Side-chain swaps in a minibinder directed at a Spo0A homolog

The target was a Bacillota homolog of stage 0 sporulation protein A (Spo0A), possibly only one domain of it.

Target sequence: MDQKLLVVEDDRRLQEIISDYFESKGWQVRVTDDGEEVLEKIQTNSYQLILLDVMLPGENGFTICRKIREISDVPVIFITARVQEEDELNGYAMGADDYVTKPFSLPVLYAKVTALIGRMHGSSAGRRIRAGDIEVDVRTHEVWSGEERCELPPKEYELLLFFLENPKRIFSREQLLIRFWGYDFDGNERVVDNHIKKLRKLLGKSGSMIRTIRKSGYRMEVIP

The starting binder had 64 residues and met the target through two helices.

Starting sequence: MDDEIILKILERLQEILSELLKYLLKQNGPDSEEIFDELFMMYQMVEEMKRIVRRRMERERRRR

The two are predicted to dock like this:
Amino acid sequence: MDQKLLVVEDDRRLQEIISDYFESKGWQVRVTDDGEEVLEKIQTNSYQLILLDVMLPGENGFTICRKIREISDVPVIFITARVQEEDELNGYAMGADDYVTKPFSLPVLYAKVTALIGRMHGSSAGRRIRAGDIEVDVRTHEVWSGEERCELPPKEYELLLFFLENPKRIFSREQLLIRFWGYDFDGNERVVDNHIKKLRKLLGKSGSMIRTIRKSGYRMEVIP
Amino acid sequence: MDDEIILKILERLQEILSELLKYLLKQNGPDSEEIFDELFMMYQMVEEMKRIVRRRMERERRRR
Repeated sequence: MDQKLLVVEDDRRLQEIISDYFESKGWQVRVTDDGEEVLEKIQTNSYQLILLDVMLPGENGFTICRKIREISDVPVIFITARVQEEDELNGYAMGADDYVTKPFSLPVLYAKVTALIGRMHGSSAGRRIRAGDIEVDVRTHEVWSGEERCELPPKEYELLLFFLENPKRIFSREQLLIRFWGYDFDGNERVVDNHIKKLRKLLGKSGSMIRTIRKSGYRMEVIP
Repeated sequence: MDDEIILKILERLQEILSELLKYLLKQNGPDSEEIFDELFMMYQMVEEMKRIVRRRMERERRRR
């Protein structure tokens, strides 16, 4: 099985970083900064997966994905500057399989890639994250608390995933604000509190695993 | 230090981070991968900082 990746990204340094990482894992990587070349490359080459930056010069990544779906079922993972409900809905409407938000971890992105490829070939390894009664299917973004399915808006989903990957670590409101809203967010740190409250409510009884650490921030404490 | 100087320093920081990331990939090891991931997060945060500085510079040029 050839592991061949297409990276569609206009930032040359980011292209190189992603390519070097995946090549160190044994992948063949092709790059382009031109969304219009993507369709030609797909027609002349067999790729296992496409990493597609949403913000490209010219056509945006959502439009490119729609065009890809007219000719191919190749898996697509979006790279986006931030998760907003509108961006996720556009991704689903255009047929994307998954997304990562900047800043992202390359090991996590690699895990998403291998989980998605594994499902296409019947393997389920690395697809699900479990903590206590919470289970997350990283590929489908489905979340369960016990046997109840939880519908999480994009921001709450990303917060949950972050806590699941970092159990027992304390994150300040400022750290969470910068990571999920960015340095240029005009609002107050209390927006973090509001989203944590919403996430806890949506998780039901399992929401208690996200603990408020007075004067320090928030921590996930997994209850066995 | 004015915003143009801040932006130039941030750009040089990203150049250094990019070179270090390349070096770490060649070292092959679990310690180097952990350091790589942390430095890649820093690279992306610096890009965000550059965007903030550029926006502030545009706003200041529009004021007297």

The target's site combined a helical face, bearing R13, L14, E16, I17, D20 and Y21, with a stretch from K102 to P107 and the acidic loop residues D10 and D11. All structures and outcomes here were computed, and none was tested by experiment. Each variant carried two binder swaps and was compared with the reference, the best design up to that point.

(1) For this binder, M41I with Q44E was predicted to hinder binding severely. In the second helix, M41 had rested against target P103 and F104, while Q44 hydrogen-bonded to the F104 backbone. The variant could not be placed reliably, perhaps because glutamate lacks glutamine's hydrogen-bond donor.

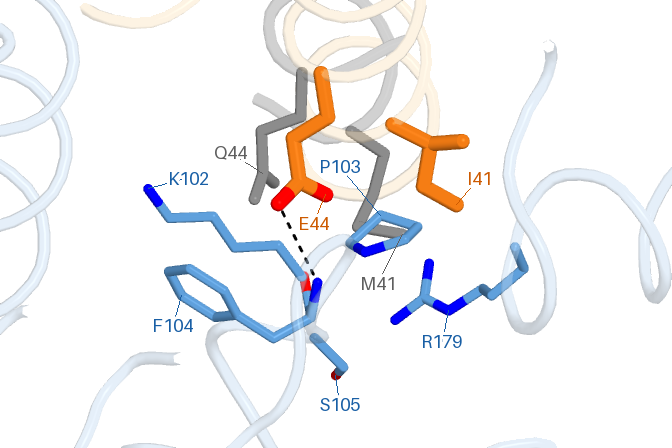
Q44E and M41I near target P103, F104 and S105, with old side chains gray, new ones orange and target residues blue. These views use one predicted model apiece and draw its polar contacts as dashes; only those that persist from model to model count as bonds in the text.

(2) The complex bearing M41Y and M45L was predicted to be about as tight as the reference. Y41 kept target P103 but lost F104, and L45 grazed P103 where methionine had reached target Y183. These methionines therefore seemed replaceable, and the starting design was retained.

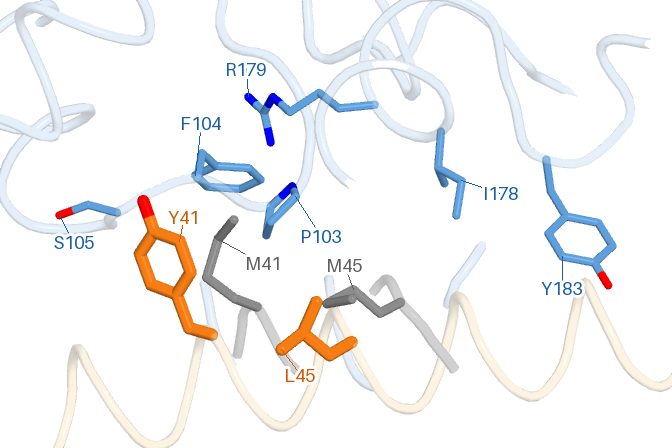
M41Y and M45L near target P103, F104 and Y183.

(3) All told, the E15Q and R55K variant was expected to bind much as before. Binder residue 15, in the first helix, only brushed target R13 in either form. K55 lost the arginine's salt bridge to target D184, which evidently mattered little.

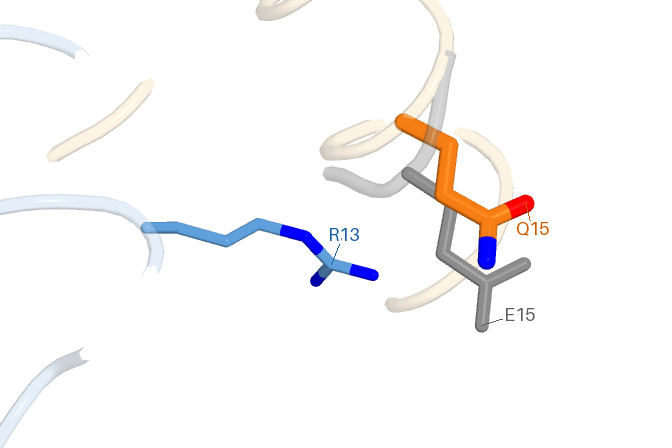
E15Q beside target R13.

(4) Relative to the reference, Q14F with F36E was predicted to disfavor complex formation. Q14 had merely skimmed target R13, whereas F36 lay against target Y21 and L106. No dependable pose emerged; a charge on that nonpolar patch was a plausible cause.

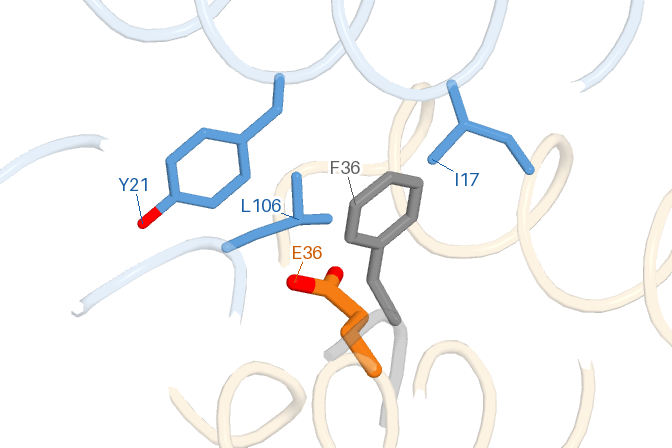
F36E with target I17, Y21 and L106.

(5) The K22E and F40V swaps reduced predicted affinity and left the pose uncertain. K22 had formed a salt bridge with target E16, and F40 had nestled among target L14, I17, F104 and L106. Charge repulsion, an underfilled pocket or both could have been responsible.

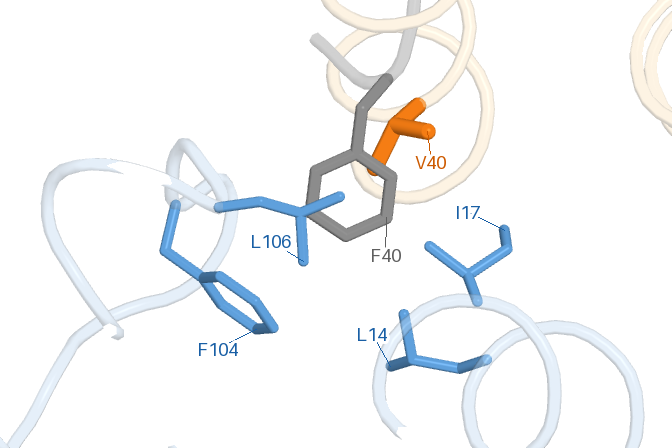
F40V among target L14, I17, F104 and L106.

(6) Taken together, L25Q and E48A strongly disfavored modelled binding. L25 had covered target D20 and Y21, while E48 touched target Y183 near the like charge of D184. Without a trustworthy pose the cause stayed open, although polar glutamine may have made a poor partner for the Y21 ring.

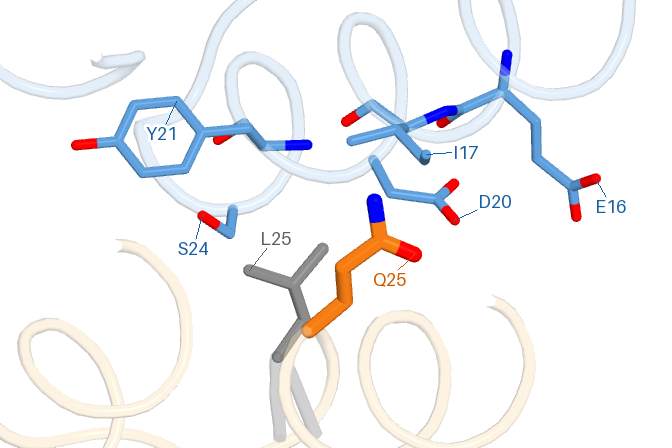
L25Q, laid onto the earlier design's pose, near target I17, D20 and Y21.

(7) For this binder, Q14S with K22R was computed to be roughly binding-neutral. S14 still only grazed target R13, and R22 kept the salt bridge to target E16 while adding D20. Elsewhere, binder Y43 gained a hydrogen bond to target D11 and binder E33 lost one to Y21. Either basic side chain seemed suitable at position 22.

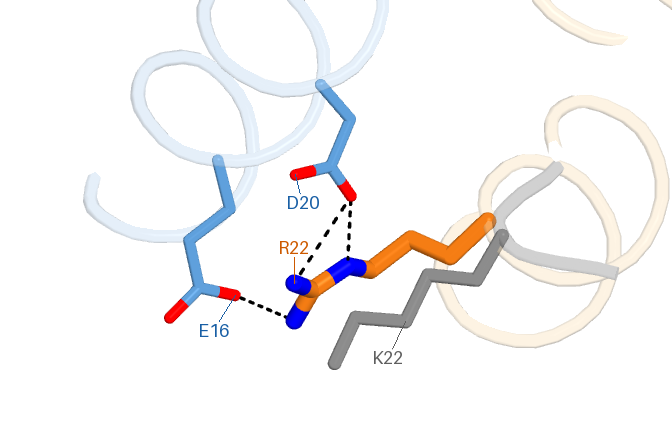
K22R facing target E16 and D20.

(8) The complex bearing S18A and F40Y was predicted to be far looser, and its arrangement was unresolved. S18 had made only slight contact with target R13, so suspicion fell on Y40, which would bring a hydroxyl into the nonpolar pocket around target F104.

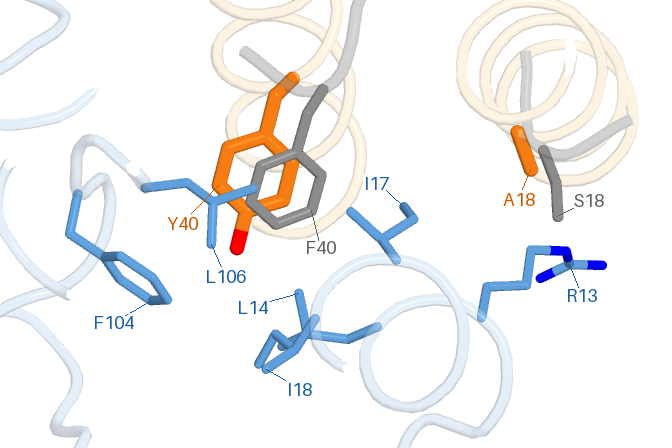
F40Y and S18A with target R13, L14, I17, F104 and L106.

(9) All told, the Q44K and M49L variant was expected to bind much more weakly. Q44 had engaged target P103 and the F104 backbone, and M49 had touched target Y183. No reliable pose was found. As in variant 1, a charged group may have been unable to stand in for the neutral amide at position 44.

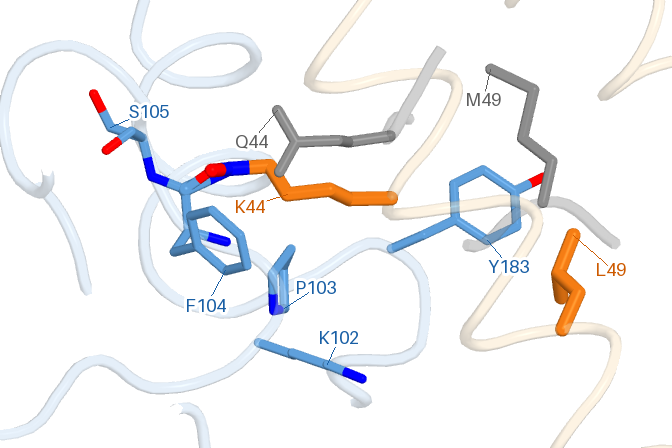
Q44K and M49L with target P103, F104 and Y183.

(10) Relative to the reference, F40Y with I52Q was predicted to disfavor complex formation sharply, again without a settled pose. I52 had lain against target Y183 and D184. A second large loss with Y40 strengthened the case against a hydroxyl in the pocket, though that swap was never tried alone.

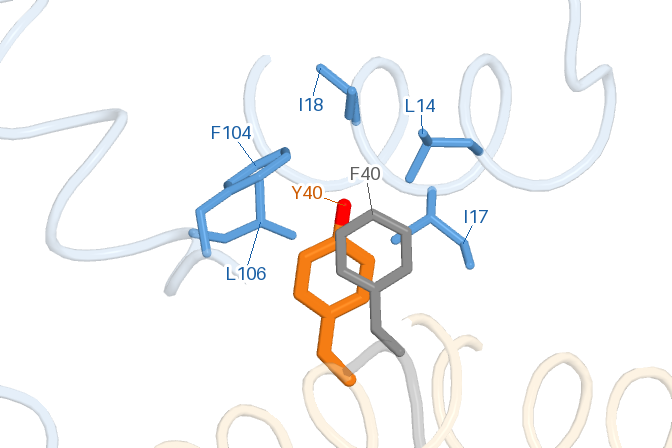
F40Y among target L14, I17, F104 and L106.

(11) The Q14L and L21I swaps enhanced predicted affinity, and this variant became the reference. Their own contacts hardly changed: binder L14 brushed target R13, and binder I21 still leaned on target I17. Binder E15 and S18 engaged R13, and Y43 bonded to target D11 while leaving I17. These new contacts had also appeared in neutral variants, so they did not fully explain the gain.

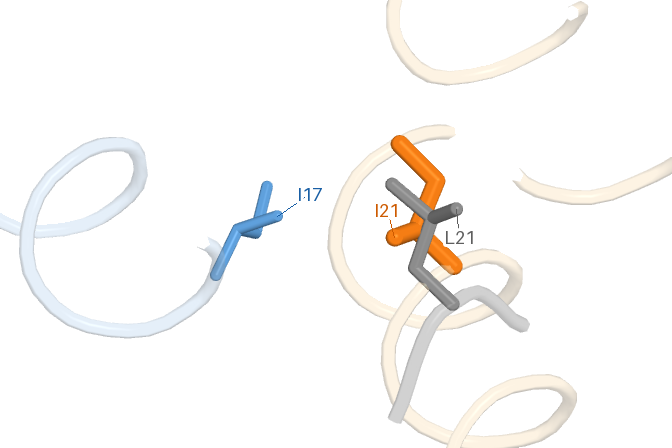
L21I against target I17.

(12) Taken together, Y43Q and M45Y appeared in the model to disfavor binding. Q43 stayed against target R13 but lost the hydrogen bond to D11, possibly for lack of reach, while Y45 touched target P103 as methionine had. Binder E15 and S18 also let go of R13, although E47 gained a salt bridge to it.

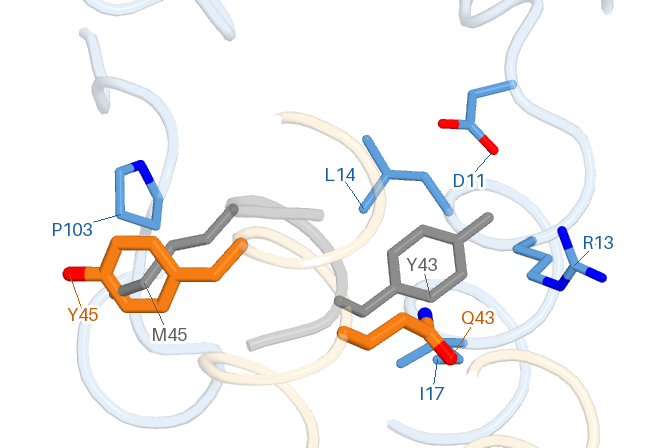
Y43Q and M45Y with target D11, R13 and P103.

(13) For this binder, Y43R with Q44R was predicted to hinder binding greatly, and no credible pose remained. Y43 had linked target D11 and R13, and Q44 had held the target's F104 backbone. R43 may have repelled R13, while R44 again put a charge in place of the amide.

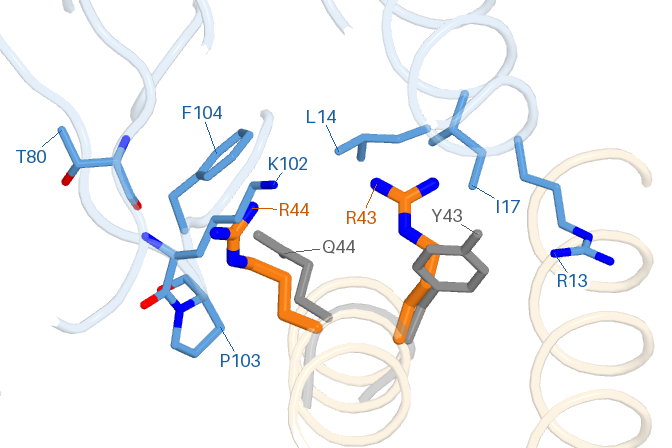
Y43R and Q44R, laid onto the earlier design's pose, near target R13, K102, P103 and F104.

(14) The complex bearing S18F and I21V was predicted to be tighter, and both swaps were carried forward. Where serine had touched only target R13, F18 spread across R13, E16 and I17. The smaller V21 kept its contact with I17, and binder K22 gained a salt bridge to target D20. The ring's broader coverage was a likely contributor, though neither swap was isolated.

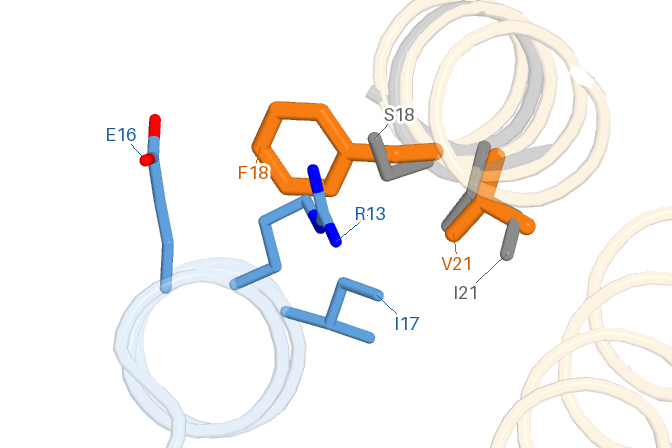
S18F and I21V against target R13, E16 and I17.

(15) All told, the E11L and E33R variant was expected to bind far more weakly. L11 gave up the salt bridge to target R13. R33 still touched target Y21 but lost the hydrogen bond to it, the salt bridge to target K25 and contact with P107. The pose shifted and binder F18 left the target, suggesting that one or both glutamates had helped orient the binder.

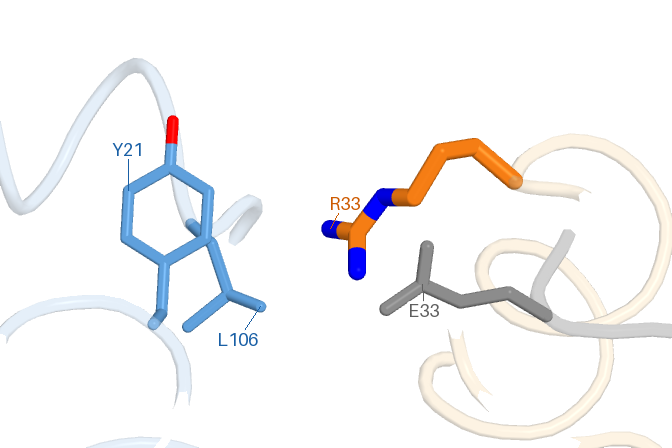
E33R with target Y21 and L106, the old binder laid onto the new pose.

(16) Relative to the reference, L25F with F40L left predicted complex formation about the same and was not adopted. F25 kept target Y21 and traded I17 for D20. L40 retained target I17 and L106 but lost L14 and F104. Leucine may have supplied enough nonpolar bulk where valine had not, or F25 may have compensated.

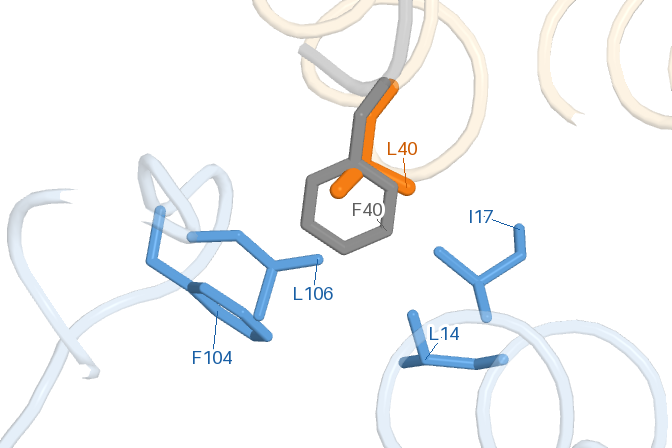
F40L among target L14, I17, F104 and L106.

(17) The D37Y and E47Y swaps reduced predicted affinity. D37 had hydrogen-bonded to target S105 and the L106 backbone, whereas Y37 merely lay against S105. Y47 removed a like charge near target D11 and bonded to D10, but this apparently did not offset the losses, which included binder L25 and E33 contacts with target Y21.

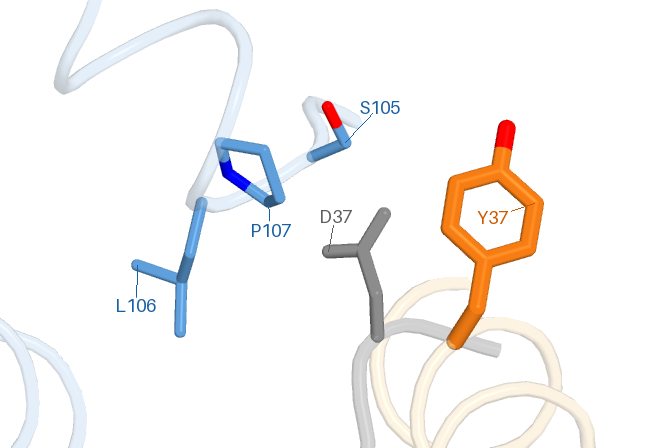
D37Y beside target S105, L106 and P107.

(18) Taken together, L25M and E47A favored modelled binding, and the variant became the reference. M25 lay against target D20 and Y21 rather than I17 and Y21. A47 scarcely touched target D11, while binder Y43 settled against D11 and binder R51 formed a salt bridge with D10. Removing a negative charge beside this acidic loop may have helped, despite a lost salt bridge between binder E33 and target K25.

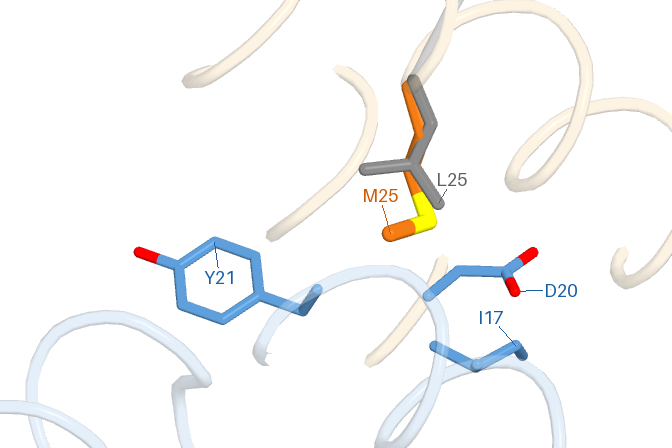
L25M near target I17, D20 and Y21, the old binder laid onto the new pose.

Variant 18 was the best design overall, with a confidently modelled interface and far better predicted binding than the start. It carried Q14L, S18F, L21V (by way of isoleucine), L25M and E47A.

Final sequence: MDDEIILKILERLLEILFELVKYLMKQNGPDSEEIFDELFMMYQMVAEMKRIVRRRMERERRRR

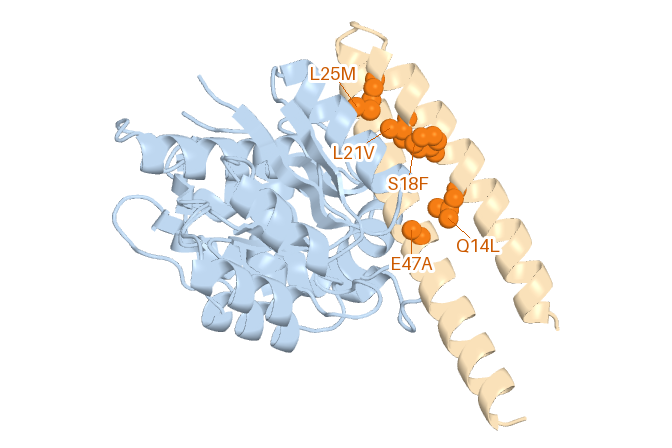
The final complex, with the target pale blue, the binder pale orange and side chains that differ from the start as orange spheres.

Because swaps came in pairs, preferences at single positions remained inferences. The predictions favored a nonpolar core: binder F40 in the pocket of target L14, I17, F104 and L106, F36 and a hydrophobic residue 25 against target Y21, and an aromatic residue 18 beside a compact aliphatic residue 21 over target I17. They also favored specific hydrogen bonds, from binder D37 to target S105 and the L106 backbone, from Q44 to the F104 backbone, and from Y43 to D11.

At the rim, the predictions favored complementary charges: a basic binder residue 22 facing target E16 and D20, E11 near target R13, and R51 near target D10, with a small neutral residue 47 beside D11. Binder positions 14, 15, 41 and 55 seemed more forgiving, and the early contacts with target Y183 and D184 were dispensable. The changes to avoid, as predicted, were tyrosine or valine at 40, a charge at 36 or 44, glutamine at 25, charge reversal at 22 or 33, and loss of the hydrogen bonds at 37 or 43.